A nanobody against small ribosomal subunit protein bS6

The target is small ribosomal subunit protein bS6 from Synergistota.

Target sequence: MRPYEMLVLMSAELEDHKEEIEKIEEVLTGLEGEIVKTDAWGRKRLAYPIDKKTEGFYALFTFKLSPDQLGELNRVLGLRPNVYRQMVIRLDEK

Starting nanobody, numbered sequentially along the chain: QVQLVESGGGLVQAGDSLRLACAASGITSSGYPMGWFRQAPGKEREYIARISWKGSLIYYADSVKGRYTISRDNAKNTAYLQMNSLKPEDTANYYCAAGYTLDPASSESEVKYWGQGTQVTVSS

Backbone model:
Amino acid sequence: MRPYEMLVLMSAELEDHKEEIEKIEEVLTGLEGEIVKTDAWGRKRLAYPIDKKTEGFYALFTFKLSPDQLGELNRVLGLRPNVYRQMVIRLDEK
Amino acid sequence: QVQLVESGGGLVQAGDSLRLACAASGITSSGYPMGWFRQAPGKEREYIARISWKGSLIYYADSVKGRYTISRDNAKNTAYLQMNSLKPEDTANYYCAAGYTLDPASSESEVKYWGQGTQVTVSS
């Protein structure tokens, strides 16, 4: 298990962003990950439009996961229509 | 390896209640959202209920809303489906499912593990 941060950009148009955040946490736990911390950063104006949208909702997930599961994590999150982008950073790399 | 085993099915009369159980084994560290599907003869499998791993996010299909209650006991790694006011149209094979989010919009695409099914037959 290695430590990661994942920044997720989701639709600002969601009725309840807390619900989407919990569903992303379920993906992590379903991959046998350990959630350390979840931080909702809130609505932000995008530097450039994504799919004609000018705002998004950011959340930061701090977790431990086997590196072998990163591909599946990215695949499963990519199936979610309300998740626009995710960026995963390994915290113990230089 | 996760295995799901359903129990509690049977033959009942319209208006009766049944409680289904889905026991999960092989879970090593984390819970999954759990759900129930059903398939009547000659029909496509219908997603009918889901409960999140924390128990805080619950979904019911309109066809069963108000009559069915999903719950879970994480100490036993078991999900339950309480089915009240049963109708003949509830006759189906009932399958437990576990998967990532089990989002209703994604239906079966997020299912990682299936149970073998338990038959529920409701006579008029």
């Amino acid at each position: 298990m290695r430590p990661y941060e994942m920044l997720v950009l989701m639709s600002a148009e969601l009725e309840d962003h807390k619900e989407e955040i919990e569903k992303i946490e379920e993906v992590l736990t379903g991959l046998e990950g350990e959630i350390v911390k979840t931080d909702a950063w809130g609505r932000k104006r995008l530097a450039y439009p994504i799919d004609k949208k000018t705002e998004g909702f950011y959340a930061l997930f701090t977790f431990k996961l086997s590196p072998d599961q990163l591909g599946e994590l990215n695949r499963v999150l990519g199936l979610r229509p309300n998740v626009y982008r995710q960026m995963v950073i390994r915290l113990d790399e230089k | 390896q996760v295995q799901l085993v359903e129990s509690g099915g049977g033959l009942v009369q319209a208006g009766d209640s049944l409680r289904l159980a889905c026991a999960a084994s092989g879970i090593t560290s984390s819970g999954y959202p759990m759900g129930w599907f059903r398939q009547a003869p000659g029909k496509e499998r219908e997603y009918i209920a889901r409960i999140s791993w924390k128990g805080s996010l619950i979904y019911y299909a309109d066809s069963v809303k108000g009559r069915y209650t999903i719950s879970r006991d994480n100490a036993k790694n078991t999900a339950y489906l309480q089915m009240n006011s049963l109708k003949p149209e509830d006759t189906a094979n009932y399958y437990c499912a576990a998967g990532y989010t089990l989002d209703p919009a994604s239906s079966e695409s997020e299912v990682k593990y299936w149970g073998q099914g338990t038959q529920v037959t409701v006579s008029s």

All structures and binding effects described here come from computation, not from measurement.

Three mutations made together, S to T at position 29, T to A at position 101 and S to D at position 109, are predicted to be favorable. In CDR3, A101 still packs against the target's K23 but gives up the threonine's hydrogen bond to R80. The binder's new T29 and D109 make no lasting contact. Elsewhere, its W53 gains packing on the target's E22 and its Y100 on V27, while its Y32 loses a hydrogen bond to the backbone of G30. Better packing may outweigh the lost bonds, though no single mutation can be credited. This variant becomes the current lead.

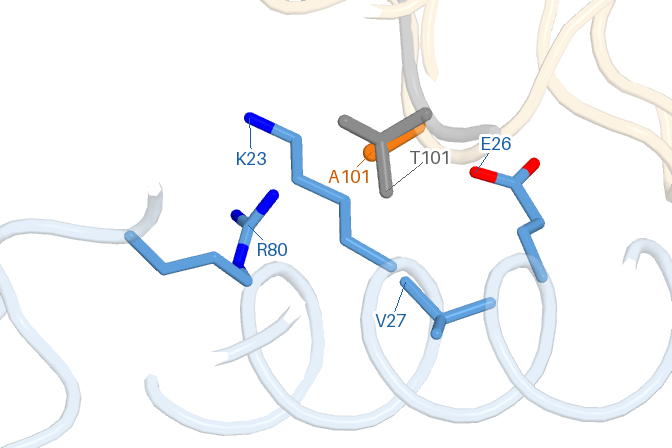
T to A at position 101 near the target's K23, E26, V27 and R80, with the old side chain gray, the new one orange and target residues blue. Only one of the repeated predictions is pictured each time, with dashes for its possible hydrogen bonds; the text follows the consensus of the predictions, so the two can differ.

For the variant with P to A at position 33, in CDR1, predicted affinity rises. Proline packs against E26 on a target helix, and alanine keeps that contact while adding a backbone hydrogen bond to it. Proline has no amide hydrogen to donate, so freeing this group is a likely source of the gain. The binder's A101 also forms a backbone hydrogen bond to E26, although its R50 loses a salt bridge there and lies near the target's like-charged K23. The mutation is kept.

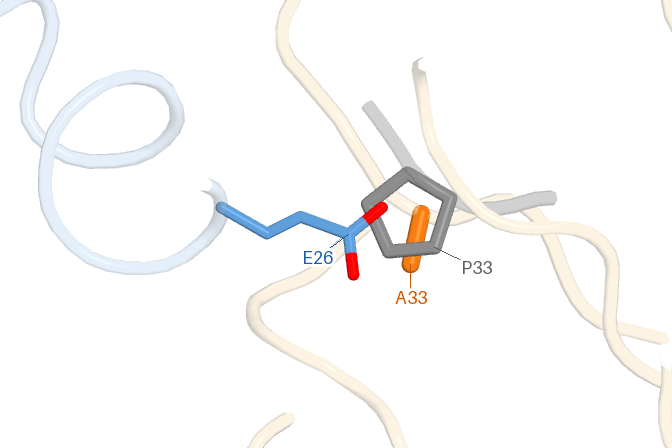
P to A at position 33, beside the target's E26.

Applied to the current lead, G to K at position 31, Y to L at position 32 and S to T at position 56 are together predicted to be binding-neutral. K31 retains the glycine's backbone hydrogen bonds to the target's T29 and G30 and adds packing on T29. L32 rests on the target's G30 as tyrosine does, and T56 preserves the hydrogen bond to E22. The binder's W53 loses contact with the target's I35. A level result can hide opposing effects, and the lead is unchanged.

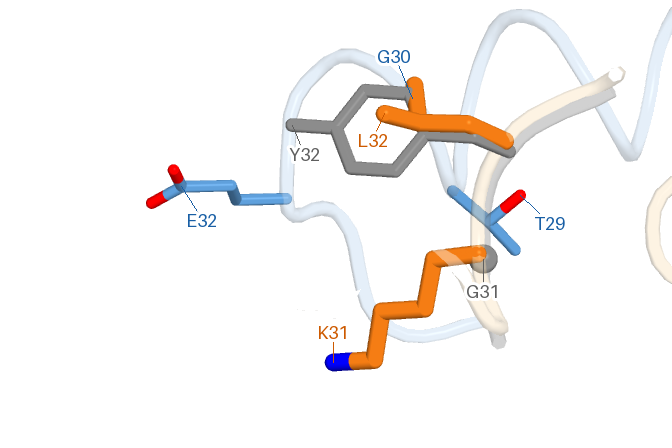
G to K at position 31 and Y to L at position 32, with the target's T29, G30 and E32.

For binding to the target, S to T at position 56 alone is predicted to be neutral. Both side chains offer a hydroxyl from CDR2 to the target's E22, and the extra methyl group appears neither to help nor to obstruct. The lead keeps serine.

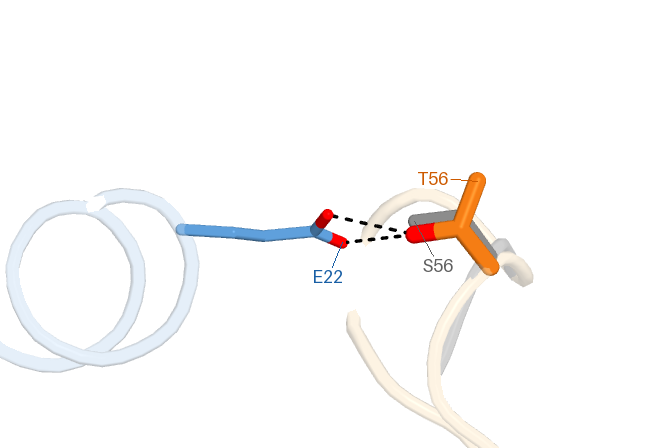
S to T at position 56, beside the target's E22.

The combination of R to H at position 50, S to G at position 56 and K to G at position 112 is predicted to be strongly unfavorable, and no reliable binding pose emerges. Replacing R50 might relieve repulsion from the target's K23. However, the glycines remove the side chains that hydrogen-bond to the target's E22 (from S56) and to the backbone of its G30 (from K112). The damage cannot be assigned to one mutation, and none is kept.

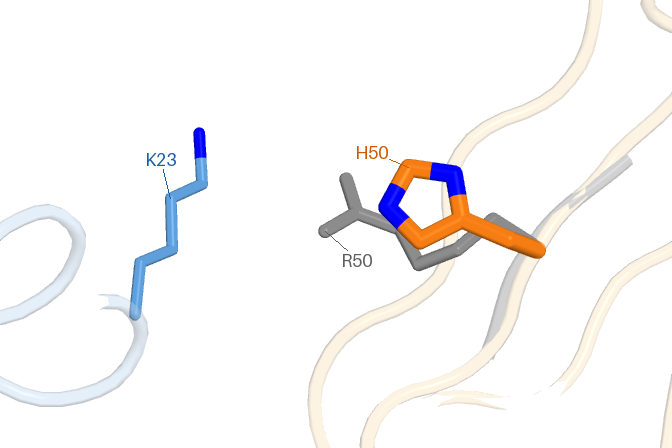
R to H at position 50 near the target's K23, with the variant laid onto the earlier design's pose.

For the variant with only Y to L at position 32, predicted affinity rises. Leucine packs on the target's G30, as tyrosine does. Glycine leaves a helix surface exposed, which a compact aliphatic group may cover well, but the contacts do not explain the gain: the binder's S52 loses a hydrogen bond to the target's E22, and its W53 loses packing on I35. L32 joins the lead.

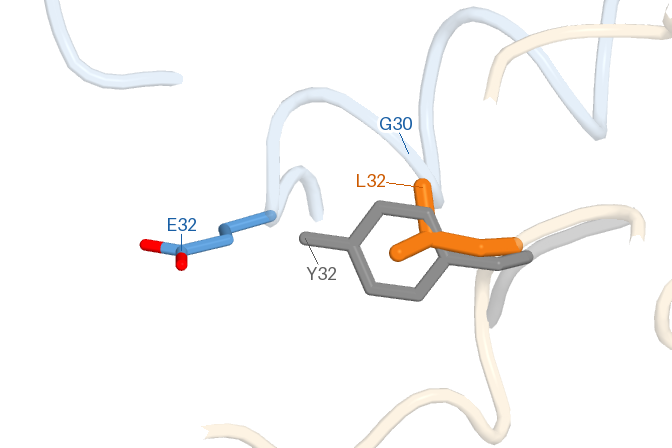
Y to L at position 32, with the target's G30 and E32.

Applied to the current lead, G to K at position 31, A to G at position 101 and S to T at position 106 are predicted to disfavor binding strongly. K31 keeps its backbone bonds, packs on the target's T29 and forms a salt bridge with E32. G101 keeps the backbone bond to the target's E26 but no longer packs on K23, and position 106 only grazes L79 with either side chain. Lost packing or altered loop flexibility could be responsible, and the new salt bridge does not rescue the variant. The lead stands.

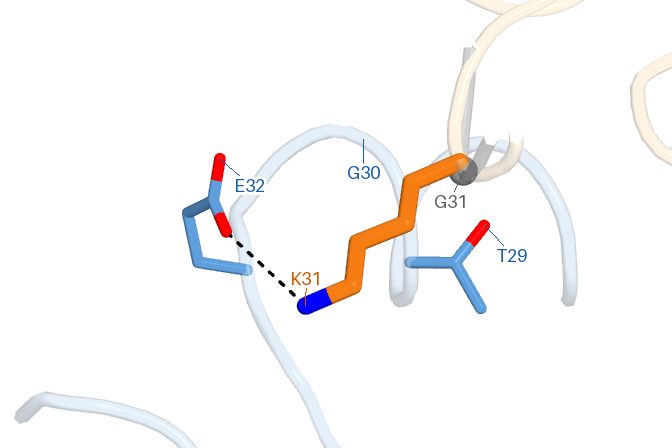
G to K at position 31, with the target's T29, G30 and E32.

For binding to the target, Y to G at position 100 is predicted to be highly detrimental, leaving no dependable pose. This CDR3 tyrosine lies across the target's V27, G30, L31 and V76, a nonpolar patch on an otherwise heavily charged helical surface. Glycine cannot cover the patch and also loosens the loop, which suggests that the ring serves as an anchor. Tyrosine stays.

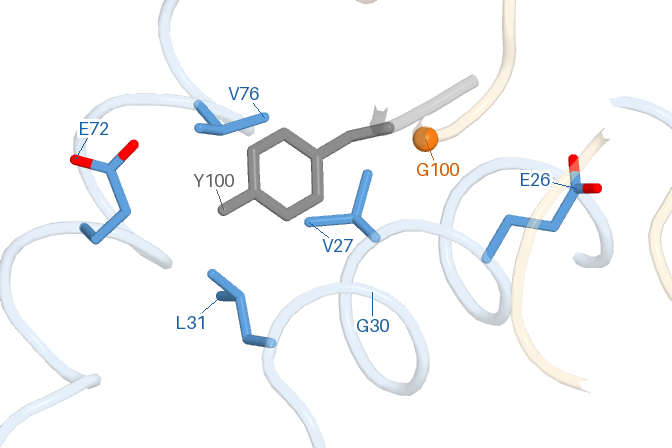
Y to G at position 100, with the target's E26, V27, G30, L31, E72 and V76.

The mutation S to L at position 30, in CDR1, is predicted to be favorable. Neither side chain makes sustained contact with the target. The binder's nearby I27 begins to pack on the target's E32, while its D109 leaves L79. Any benefit is probably indirect, perhaps through the way CDR1 settles. L30 is carried forward.

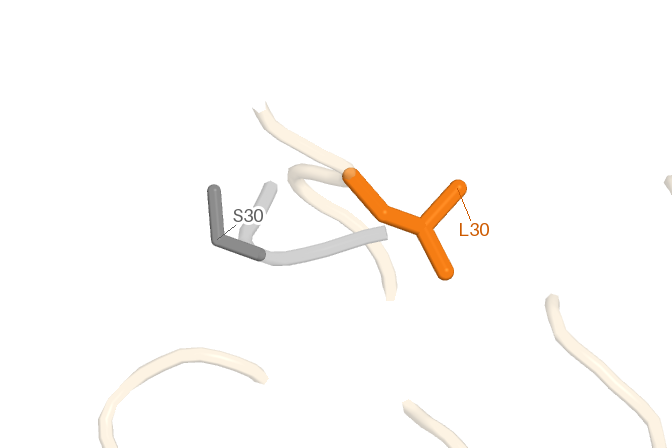
S to L at position 30, with no target residue close enough to be drawn.

For the variant with A to M at position 105, in CDR3, predicted affinity falls sharply. Neither residue holds a contact with the target, yet the interface changes elsewhere. The binder's I27 leaves the target's E32, its A33 loses the backbone bond to E26, and its W53 loses packing on T29, while D109 regains L79. These losses accompany the decline, but the contacts do not show how methionine would cause them. The lead keeps alanine.

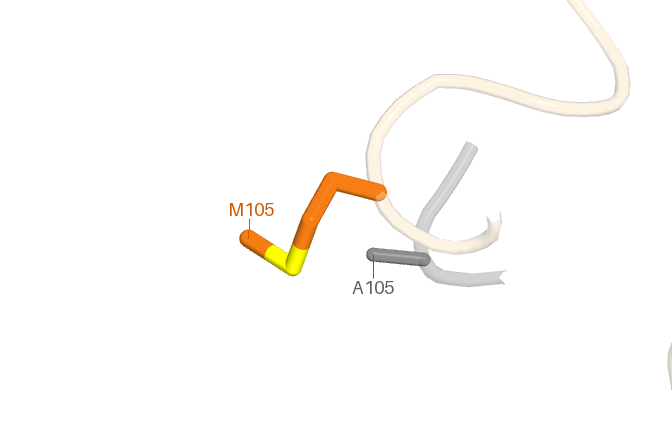
A to M at position 105, with no target residue near enough to appear.

Applied to the current lead, T to S at position 29, S to T at position 56 and A to M at position 105 are predicted to be binding-neutral. T56 maintains the hydrogen bond to the target's E22, and the binder's positions 29 and 105 remain out of steady contact. The same methionine that appears costly alone is tolerated here, for no evident reason, so its penalty is either dependent on context or uncertain. The lead does not change.

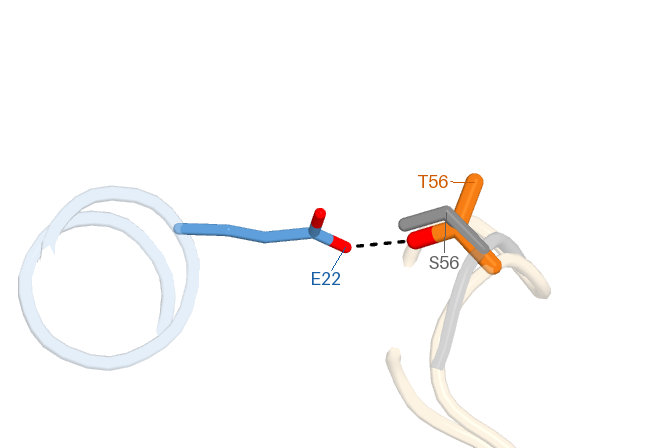
S to T at position 56, shown with the target's E22.

For binding to the target, the combination of I to V at position 27, G to K at position 99 and Y to D at position 100 is predicted to be severely detrimental, with no credible pose. In the lead, I27 packs on the target's E32 and G99 only brushes E26. Aspartate at position 100 would put a negative charge on the nonpolar patch, near the target's acidic E26 and E72. That fits the earlier cost of removing tyrosine, though the other mutations may contribute. All are discarded.

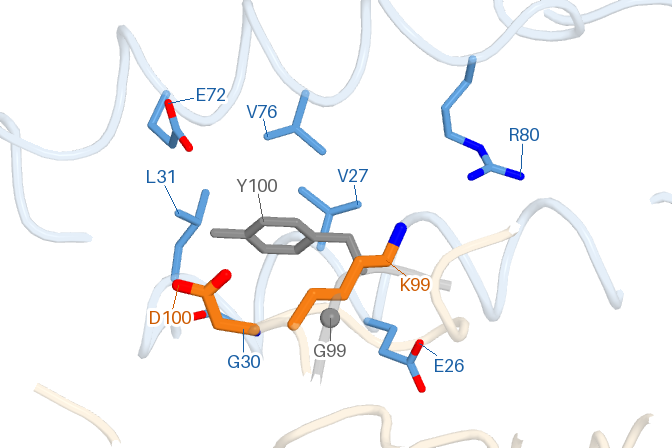
Y to D at position 100 and G to K at position 99, laid onto the earlier design's pose, with target residues including E26, V27, L31, E72 and V76.

The mutation S to T at position 56, now made alone in the lead carrying L30 and L32, is predicted to have essentially no effect. The hydrogen bond to the target's E22 again persists, suggesting that either small hydroxyl side chain serves. Serine remains.

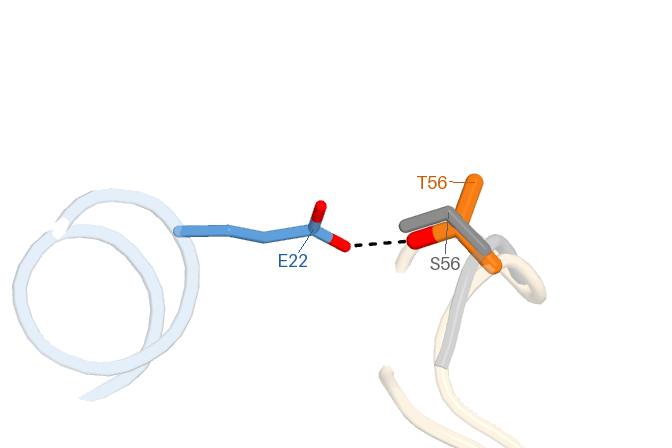
S to T at position 56, next to the target's E22.

For the variant with G to K at position 31 alone, predicted affinity falls steeply. Glycine's backbone hydrogen-bonds to the target's T29 and G30, whereas lysine here only skims those residues and E32. The binder's I27 loses the target's E32, and its A33 bond and W53 packing to E26 disappear. Glycine may allow a loop shape that lysine makes costly, even in variants where the backbone bonds survive. Such a cost could also have masked the benefit of L32 in the earlier neutral combination. Glycine is retained.

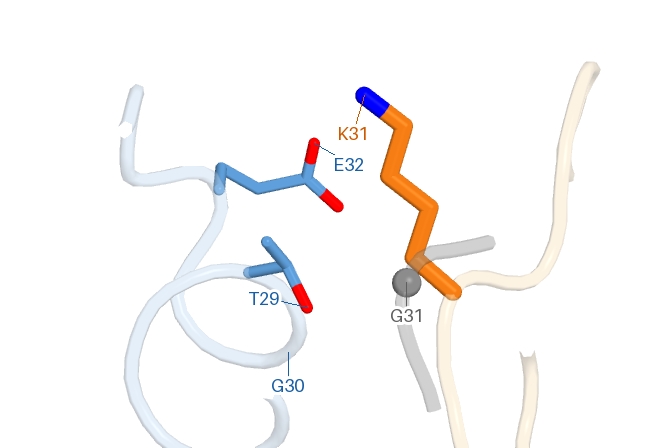
G to K at position 31, near the target's T29, G30 and E32.

Applied to the current lead, L to N at position 57, in CDR2, is predicted to disfavor binding strongly. Leucine packs along the target's E19, E22 and K23, whose charged tips sit on nonpolar stems. Asparagine gains a hydrogen bond to E19 but packs only there, and the binder's A101 loses its bond to the target's E26. An exposed hydrogen bond, competing with water, is probably poor compensation for the broader packing. Leucine stays.

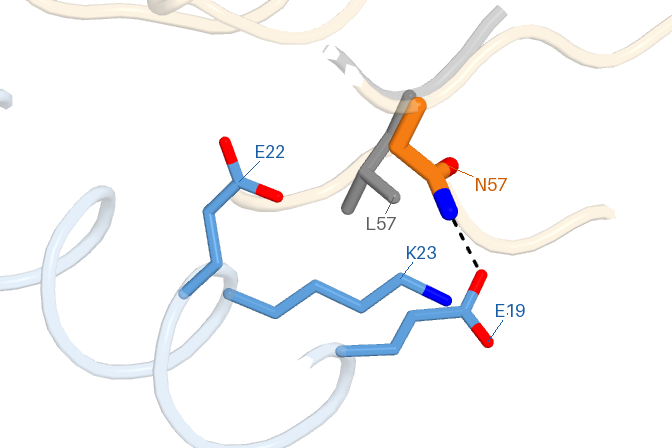
L to N at position 57, with the target's E19, E22 and K23.

For binding to the target, S to K at position 56 is predicted to be highly detrimental. The hydrogen bond to the target's E22 becomes a salt bridge, but the binder's K54 stops packing on that glutamate, its A33 loses the bond to E26, and its I27 leaves E32. Serine and threonine both fit here, so the long lysine may reach its partner only by disturbing other contacts. The mutation is not kept.

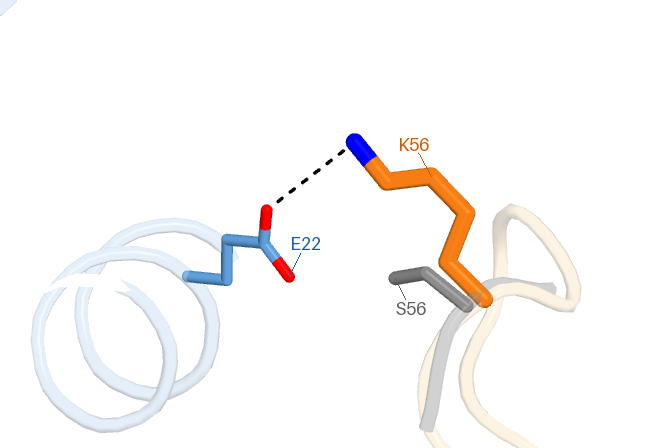
S to K at position 56, beside the target's E22.

Together, A to R at position 33, S to L at position 52 and L to I at position 57 are predicted to be strongly unfavorable and yield no trustworthy pose. In the lead, A33 bonds through its backbone to the target's E26, and S52 lightly touches E22 and E26. Larger residues may crowd this region, while isoleucine's earlier branch could alter the packing on E19, E22 and K23. The causes cannot be separated, and the lead holds.

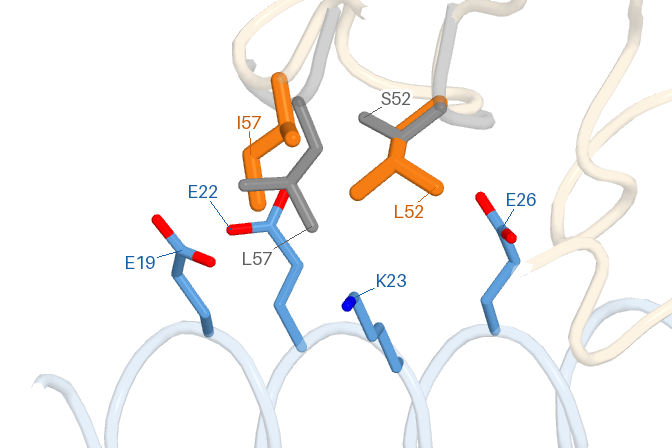
L to I at position 57 and S to L at position 52, laid onto the earlier design's pose, with the target's E19, E22, K23 and E26.

For the variant with S to F at position 56, L to I at position 57 and G to N at position 99, predicted affinity falls greatly, and no pose is well supported. Phenylalanine replaces the hydroxyl that bonds to the target's E22 with a bulky ring, isoleucine reshapes the neighboring packing, and asparagine adds a side chain close to E26. Any of these could contribute, and none is adopted.

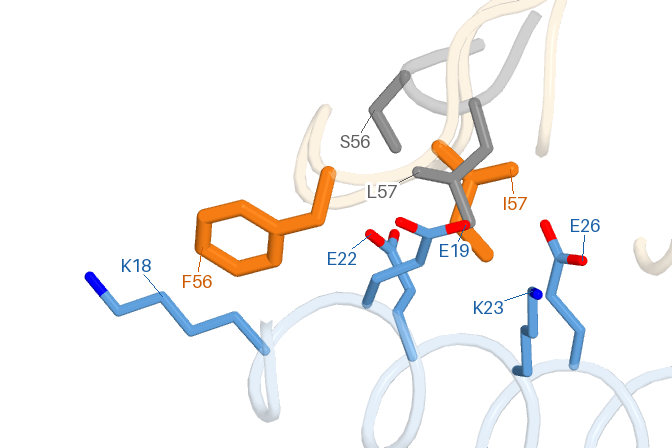
L to I at position 57 and S to F at position 56, with the target's K18, E19, E22, K23 and E26.

The best design overall is the lead completed by S to L at position 30, which also carries T29, L32, A33, A101 and D109. It is predicted to bind far better than the starting nanobody, and its interface is modelled with confidence.

Final sequence: QVQLVESGGGLVQAGDSLRLACAASGITTLGLAMGWFRQAPGKEREYIARISWKGSLIYYADSVKGRYTISRDNAKNTAYLQMNSLKPEDTANYYCAAGYALDPASSEDEVKYWGQGTQVTVSS

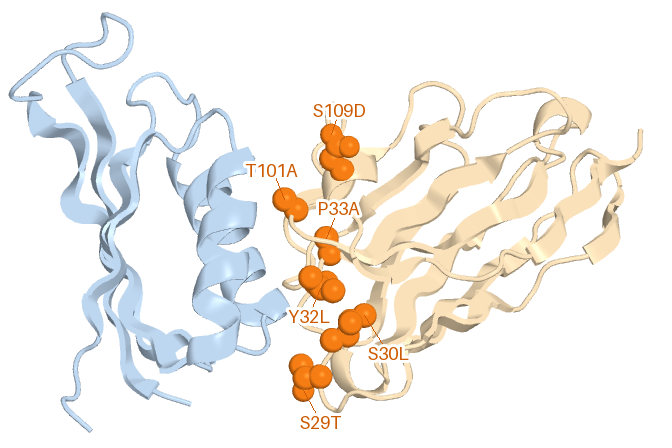
The final complex, with the target pale blue, the binder pale orange and the side chains that differ from the start shown as orange spheres.

The predictions favor a binder that fits closely along the target's helix from E19 to L31. They favor a large ring at position 100, here tyrosine, over the target's V27, G30, L31 and V76, and leucine at position 57 across the stems of E19, E22 and K23. In CDR1, glycine at 31 and alanine at 33 allow backbone hydrogen bonds to the target's T29, G30 and E26, with leucine preferred at 32 and, apparently indirectly, at 30. Position 56 suits a small hydroxyl, serine or threonine, facing the target's E22.

Other modelled contacts are not tested singly. The binder's W53 and A101 make backbone bonds to the target's E26 while packing on T29 and K23, respectively. Salt bridges join the binder's K54 to E25, its D103 to K23 and R80, and its E110 to R80, and its K112 bonds to the backbone of the target's G30.

The predictions argue against stripping the ring from position 100, trading leucine at 57 for a short polar group, or placing lysine at 31 or 56. Although this face of the target is acidic, they favor preserving packing and backbone hydrogen bonds over adding positive charge at those positions.